Binder design against a bacterial DNA methyltransferase

The target is a bacterial DNA (cytosine-5-)-methyltransferase.

Target sequence: MKLKFLDLFAGAGGLSEGFVRAGFCPVAHVEADQAACFTLRTRMAYHWLKSEGRAEQYNDYLYRKISRSELYSLVPDRPINSVINAEISKDSLPEIFIKTDELLDGDKLDLIIGGPPCQAYSIVGRSRDKNRMRGDSRNYLYVYYAEFLKHYRPSFFVFENVTGLLSAKDEDVIFISTI

Starting minibinder: GIKENLRKADEIFNEFIEELKKVPVEEFDAVQERWFNRMKEIAKKAGVSPEQLQFMMNVVVEVLKDR

Folding the sequences together gives this model.
């Protein structure tokens, strides 16, 4: 039985790809950037086609024999829809939870991975500034991250590390902790 | 190497979590500050900036305040 994970702030899928290659099962990816979401969906399509022995159909896409829309039509909806294009916020959390719960289909979520981009951390040093709480969404991202942990109670969580390039085989620069 | 530093950082981070579980919420700020100061150099060696470390600690503190 493969361990199941949710990737928050997934980007183009670098961290997620490492976990997929290590044998973990992605339930969902949450990413605000539309272009990154298309990259993620294309990766999910590739992995499904490869698992079916149909990787040559992905090559047709690479060589522009078929469009991206045609590529996705060869793949079930679930891998494609597992990429959730959303900015994590107070307003979006309920919808993200509903979509993720549907993808989980009653299974336990074992792992949450990912973290916001490095620049989102840069304002932490002004924590005593009384204006820092005036609705700057980047100042509240850890609160929303915590909501996922409280809701799913995974066995582990892993934050993305910016030093060195992450590799599924090496699992470099990964914090693993239980709550 | 970096794998050794990651393992050390992970071990220390989990000790921080375990201490938070044992103390009242009123002490969480002091505990977080002490562990941040203890961990920031080993976290840097593992490729985790002080800002990332603080974000991760804030997440854990937020989860445990609700217990």
């Amino acid at each position: 039985m493969k361990l199941k994970f949710l990737d928050l702030f997934a980007g183009a899928g670098g961290l997620s790809e490492g976990f997929v290659r290590a044998g973990f099962c992605p339930v969902a990816h949450v990413e605000a950037d539309q272009a990154a979401c298309f990259t993620l969906r294309t990766r999910m399509a590739y992995h499904w086609l490869k698992s079916e022995g149909r990787a040559e159909q992905y090559n047709d896409y690479l060589y522009r024999k078929i469009s991206r829309s045609e590529l996705y039509s060869l793949v079930p909806d679930r891998p494609i829809n597992s990429v959730i294009n959303a900015e994590i916020s107070k307003d979006s959390l309920p919808e993200i939870f509903i979509k993720t719960d549907e993808l989980l289909d009653g299974d336990k979520l074992d792992l949450i991975i990912g973290g916001p981009p490095c620049q989102a951390y840069s304002i932490v040093g002004r924590s005593r500034d009384k204006n820092r709480m005036r609705g700057d969404s980047r100042n509240y991202l850890y609160v929303y991250y915590a909501e996922f942990l409280k809701h799913y109670r995974p066995s582990f969580f892993v934050f993305e590390n910016v030093t060195g390039l992450l590799s599924a085989k090496d699992e470099d620069v990964i914090f693993i902790s239980t709550i | 190497g970096i794998k050794e530093n990651l393992r050390k950082a992970d071990e220390i981070f989990n000790e921080f979590i375990e201490e938070l579980k044992k103390v009242p919420v009123e002490e969480f700020d002091a505990v977080q500050e002490r562990w941040f100061n203890r961990m920031k150099e080993i976290a840097k060696k593992a490729g985790v900036s002080p800002e990332q470390l603080q974000f991760m600690m804030n997440v854990v503190v937020e989860v445990l305040k609700d217990r």

Every structure and binding effect here is a computer prediction, not a measurement.

1. Problem: The starting design is the first baseline. How does it fare with methionine in place of its Glu51, glutamate in place of Gln52 and phenylalanine in place of Met56? On the target, the first two touch Tyr121, Gln52 also meets Val162 and Glu160's backbone, and Met56 touches Phe159 and Phe175. Solution: The variant is predicted to bind more tightly and becomes the baseline. Binder Phe56 reaches target Gly115, Tyr145 and Phe159. Aromatic packing probably helps, though no swap is isolated.

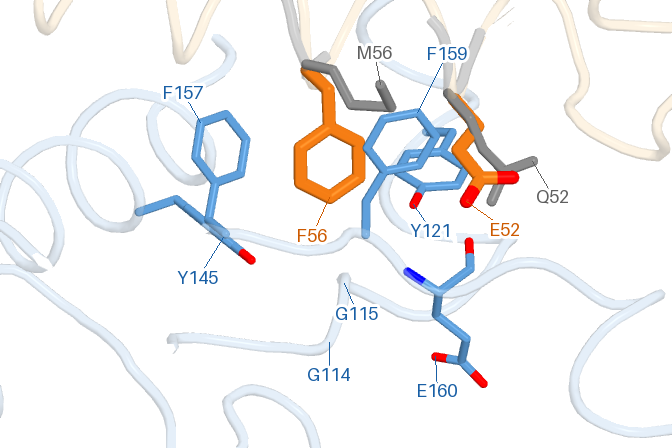
Phenylalanine at binder 56 and glutamate at 52 near target Tyr121, Tyr145 and Phe159, with old side chains gray, new ones orange and target residues blue. Dashes in these pictures mark polar contacts in a single prediction; the text goes by what most predictions agree on, which may be fewer bonds.

2. Problem: What follows from aspartate in place of Phe13, glutamate in place of Lys21 and isoleucine in place of Val48? These binder residues respectively contact target Ile176, graze Ile179 and graze Phe159. Solution: Predicted binding diminishes sharply, so the baseline stays. The binder shifts, and although its Asp13 hydrogen-bonds to target backbone, a charge may suit this greasy patch poorly.

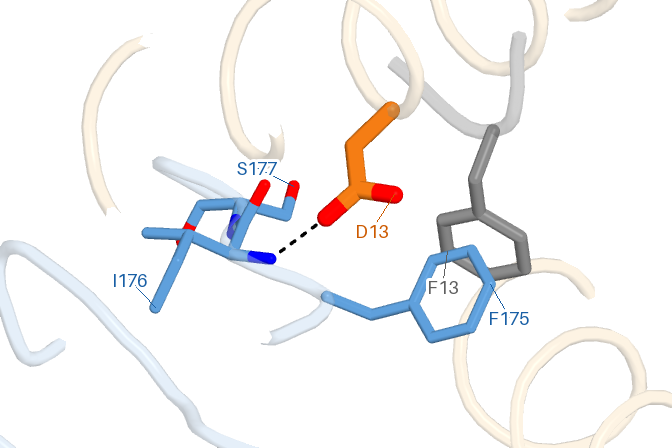
Aspartate at binder 13, with target Phe175, Ile176 and Ser177.

3. Problem: What about arginine in place of Lys3, threonine in place of Asp10 and aspartate in place of Glu52? Lys3 has no lasting contact, Asp10 meets target Ile174 and Phe175, and Glu52 touches target Tyr121 and Phe159. Solution: This variant is inferior by the score and is dropped. The binder moves, and its Phe55 and Phe56 both lose target Tyr145, probably outweighing Asp52's new hydrogen bond to target Tyr121.

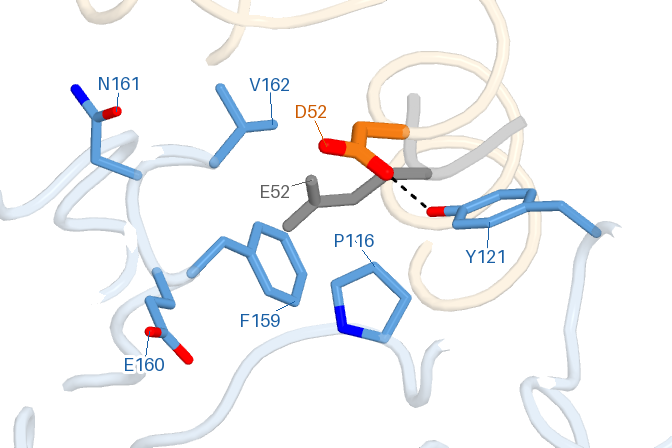
Aspartate at binder 52, with target Tyr121, Phe159 and Val162.

4. Problem: Binder Asp10 touches target Ile174 and hydrogen-bonds to Phe175's backbone. What does phenylalanine in place of Asp10 do? Solution: It is predicted to boost binding and joins the baseline. The ring nestles among target Val162, Ile174, Phe175 and Ile176, where burying nonpolar surface seems worth more than the hydrogen bond.

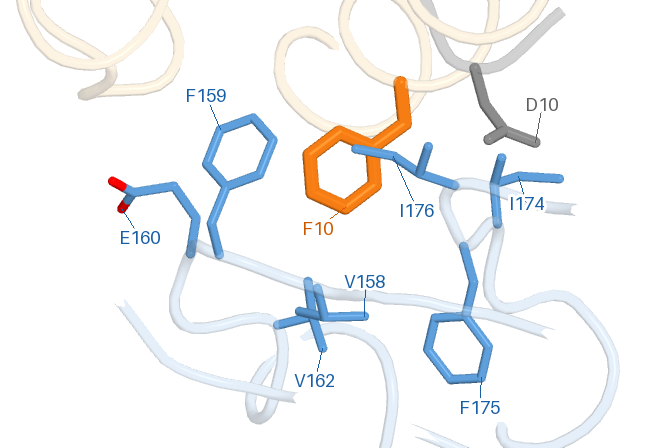
Phenylalanine at binder 10, with target Val162, Ile174, Phe175 and Ile176.

5. Problem: How do leucine in place of Phe10, serine in place of Asp29, isoleucine in place of Glu52 and histidine in place of Asn58 fare? Phe10 fills the patch just described, Asp29 brushes target Arg126, Glu52 touches target Tyr121 and Phe159, and Asn58 touches target Tyr142. Solution: The variant is predicted to bind far more weakly and is discarded. Binder Leu10 reaches only target Ile176, and binder Ile52 loses target Phe159, suggesting underfilled space.

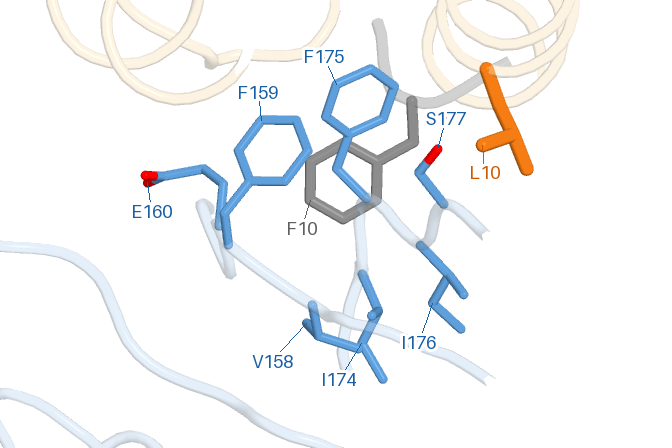
Leucine at binder 10, with target Ile174, Phe175 and Ile176.

6. Problem: What happens with tryptophan in place of both Phe10 and Phe13, valine in place of Phe55 and leucine in place of Phe56? The first pair share target Ile176. Phe55 contacts target Pro116, Tyr121, Leu141, Tyr142 and Tyr145, while Phe56's partners include Tyr145 and Phe159. Solution: By the score this is far inferior, and the baseline holds. The binder shifts, both tryptophans touch only target Phe175, and neither smaller residue reaches target Tyr145. Shape apparently matters alongside hydrophobicity.

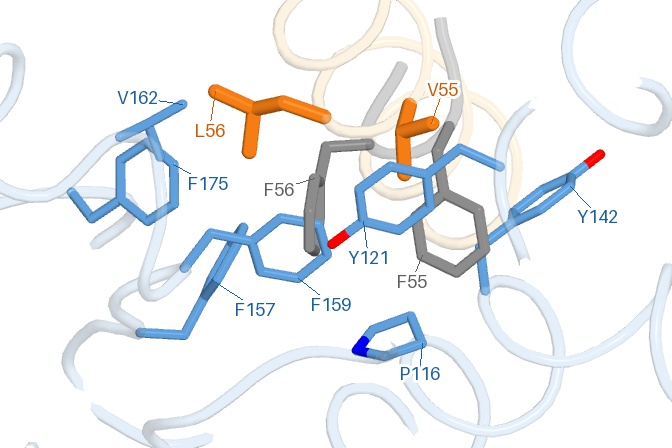
Valine at binder 55 and leucine at 56, with target Tyr121, Phe159 and Phe175.

7. Problem: What of glutamine in place of Lys3, leucine in place of Ala9, lysine in place of Glu52 and alanine in place of Val59? Lys3 now touches target Gly164, Ala9 lacks stable contacts, Glu52 lies near target Glu160, and Val59 meets target Tyr142, Tyr145 and Ala146. Solution: Tighter binding is predicted, and all four swaps enter the baseline. Binder Lys52 forms a salt bridge with target Glu160 and hydrogen-bonds to Phe159's backbone. Turning repulsion into attraction plausibly contributes, though binder Gln3 also gains target Leu165.

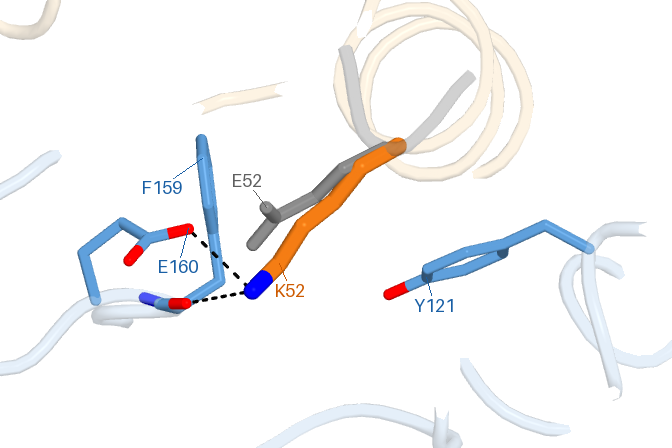
Lysine at binder 52, with target Tyr121, Phe159 and Glu160.

8. Problem: How do tyrosine in place of Arg7, threonine in place of Ala59 and arginine in place of Glu62 compare? The originals respectively skim target Leu165, touch Tyr145 and touch Tyr142. Solution: The swaps are predicted to diminish binding and are dropped. Binder Tyr7 gains contacts along target Asp172 to Ile174, but binder Arg62 approaches target Lys150, and repulsion may cancel the gain.

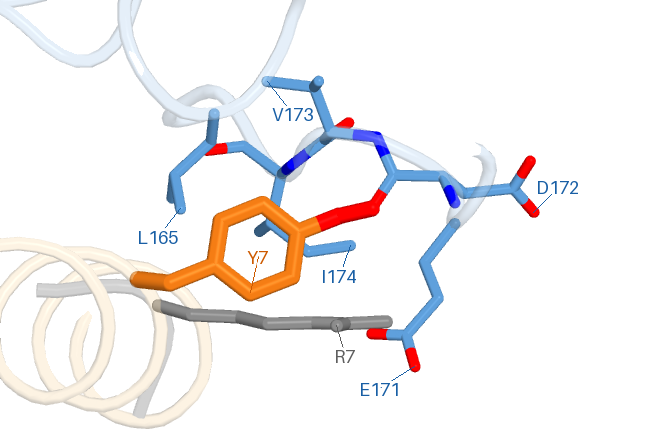
Tyrosine at binder 7, with target Leu165, Asp172, Val173 and Ile174.

9. Problem: What results from alanine in place of Lys52, glutamine in place of Asn58 and alanine in place of Val63? Lys52 pairs with target Glu160, Asn58 touches target Tyr142, and Val63 meets target Ala146, Leu149 and Lys150. Solution: The variant is predicted to bind more weakly, so the baseline remains. Binder Ala52 loses the salt bridge and hydrogen bond, and Ala63 loses target Lys150. Either shortening could be responsible.

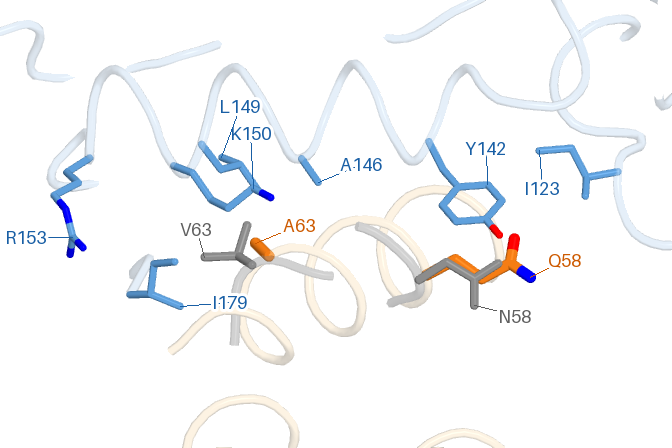
Glutamine at binder 58 and alanine at 63, with target Tyr142, Ala146 and Leu149.

10. Problem: What about isoleucine in place of Leu6, alanine in place of Asp29 and glutamine in place of Asn58? Leu6 touches target Glu160 and Val162, Asp29 has no settled partner, and Asn58 touches target Tyr142. Solution: Predicted binding is essentially unchanged, as is the baseline. All three positions keep their contact patterns, hinting that glutamine was not the liability in trial 9.

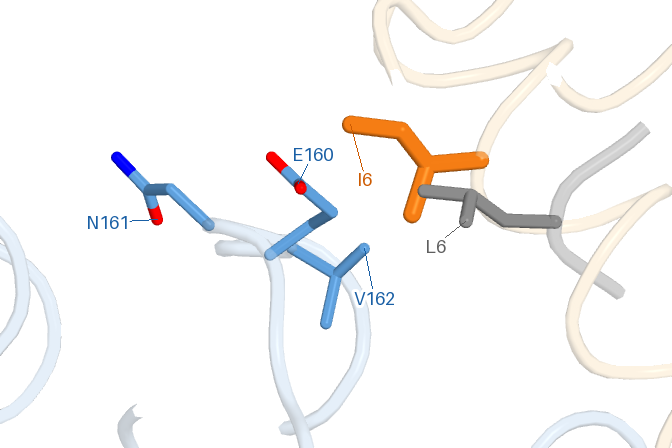
Isoleucine at binder 6, with target Glu160 and Val162.

11. Problem: How do phenylalanine in place of Glu11, glycine in place of Lys21, leucine in place of Val48 and aspartate in place of Asn58 perform? Glu11 lacks a regular partner, Lys21 touches target Ile179, Val48 meets target Phe159 and Glu160, and Asn58 touches target Tyr142. Solution: Much weaker binding is predicted, and none is kept. Binder Gly21 loses its contact, and binder Leu6 and Phe10 leave target Val162. Glycine may loosen the first helix, but the cause is uncertain.

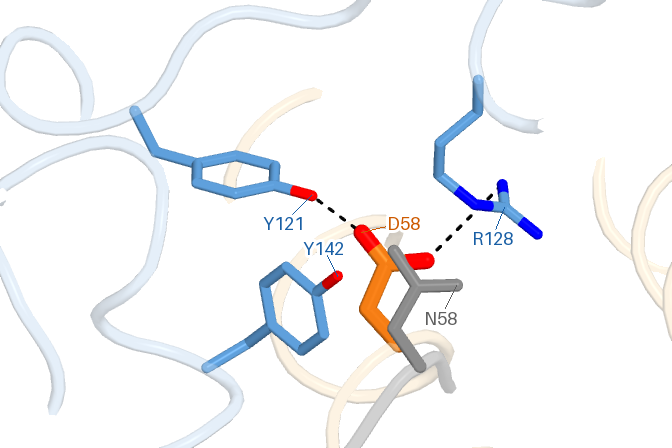
Aspartate at binder 58, with target Tyr121, Arg128 and Tyr142.

12. Problem: What follows from methionine in place of Phe13, tyrosine in place of Asn14, serine in place of Ala59 and leucine in place of Val63? On the target, Phe13 touches Phe159 and Ile176, Asn14 hydrogen-bonds to the Phe175 and Ser177 backbone, Ala59 touches Tyr145, and Val63 meets Ala146, Leu149 and Lys150. Solution: The variant is far inferior by the score and is set aside. No reliable bound arrangement emerges, so contacts cannot explain why.

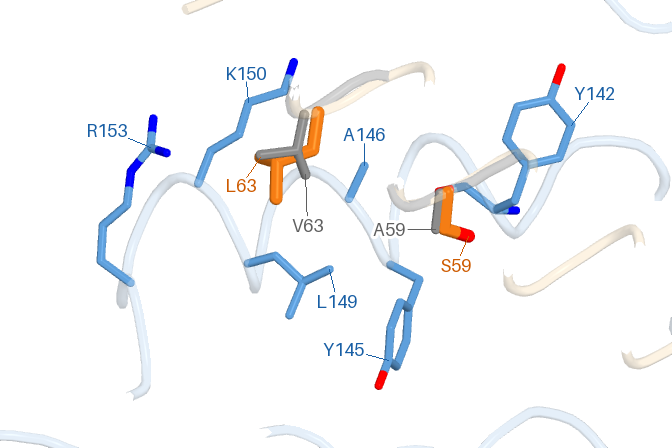
Serine at binder 59 and leucine at 63, overlaid on the baseline pose near target Tyr145, Ala146 and Leu149.

13. Problem: What of tyrosine in place of Asn14, glutamate in place of Val48, methionine in place of Phe55 and alanine in place of Asp66? Asn14 bonds to target backbone, Val48 touches target Phe159 and Glu160, Phe55 sits among target tyrosines, and Asp66 pairs with target Lys150. Solution: Predicted binding drops steeply, and the baseline stands. The binder's placement is again uncertain. Both such variants replace its Asn14, which suggests, without proving, that its hydrogen bonds matter.

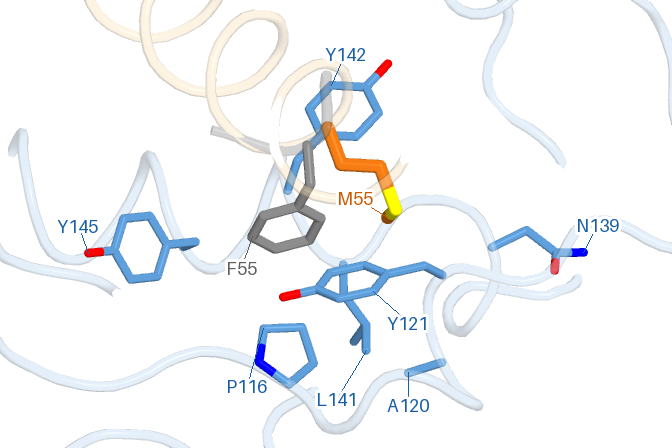
Methionine at binder 55, overlaid on the baseline pose near target Tyr121, Tyr142 and Tyr145.

14. Problem: Binder Met51 touches target Tyr121 and Ser122. What does phenylalanine in place of Met51 do? Solution: The two are about level by the score, and methionine stays. The ring touches only target Tyr121, so this position seems to gain nothing from aromatic bulk.

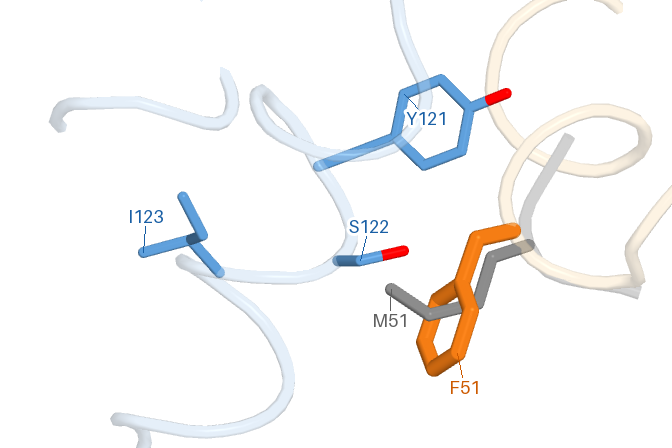
Phenylalanine at binder 51, with target Tyr121 and Ser122.

15. Problem: How do lysine in place of Gln3, glutamate in place of Lys52, proline in place of Phe56 and valine in place of Ala59 fare? On the target, Gln3 touches Gly164 and Leu165, Lys52 pairs with Glu160, Phe56 meets Tyr145 and Phe159, and Ala59 touches Tyr145. Solution: The swaps are predicted to diminish binding greatly and are discarded. The binder shifts, its position 52 loses the salt bridge, and its Pro56 misses target Tyr145. Proline probably also distorts the third helix.

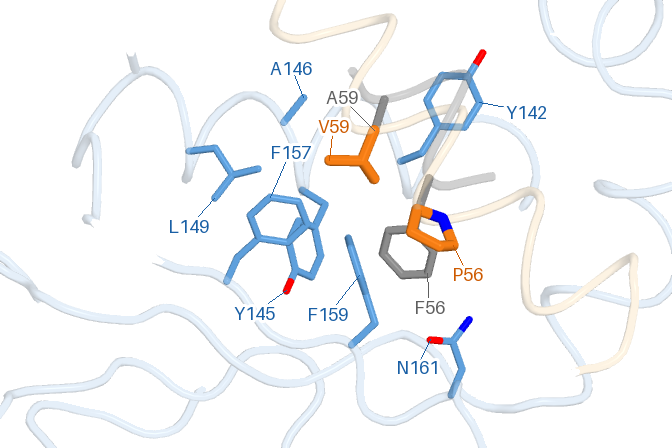
Proline at binder 56 and valine at 59, with target Tyr142, Tyr145 and Phe159.

The best design comes from trial 7 and carries the swaps of trials 1, 4 and 7. It is predicted to bind far more tightly than the start, with a confidently modelled interface.

Final sequence: GIQENLRKLFEIFNEFIEELKKVPVEEFDAVQERWFNRMKEIAKKAGVSPMKLQFFMNAVVEVLKDR

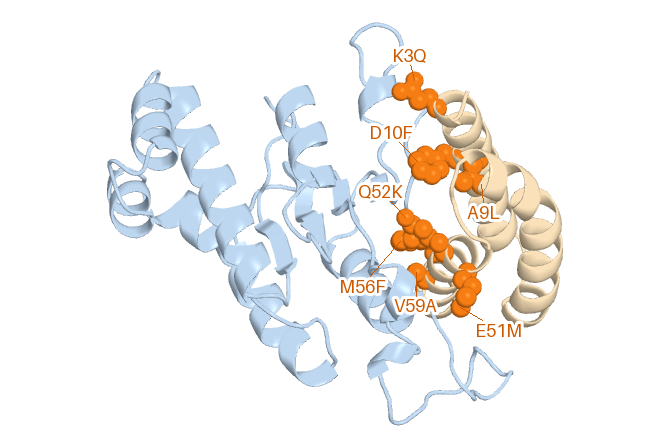
The final complex, with the target pale blue, the binder pale orange and side chains that differ from the start as orange spheres.

Against this target, the predictions favor phenylalanines on two binder helices: positions 10 and 13 at the nonpolar patch around target Phe159 and Ile176, and positions 55 and 56 around target Tyr145. Only Phe10's benefit is shown in isolation. The favored polar partners are binder Lys52 for target Glu160, binder Asp66 for target Lys150, and binder Asn14 for the target backbone. Compact residues appear to suit binder positions 59 and 63, while 6, 51 and 58 tolerate some variation. The predictions lean against shrinking, enlarging or charging the phenylalanine positions, placing like charges together, and putting proline or glycine within the helices.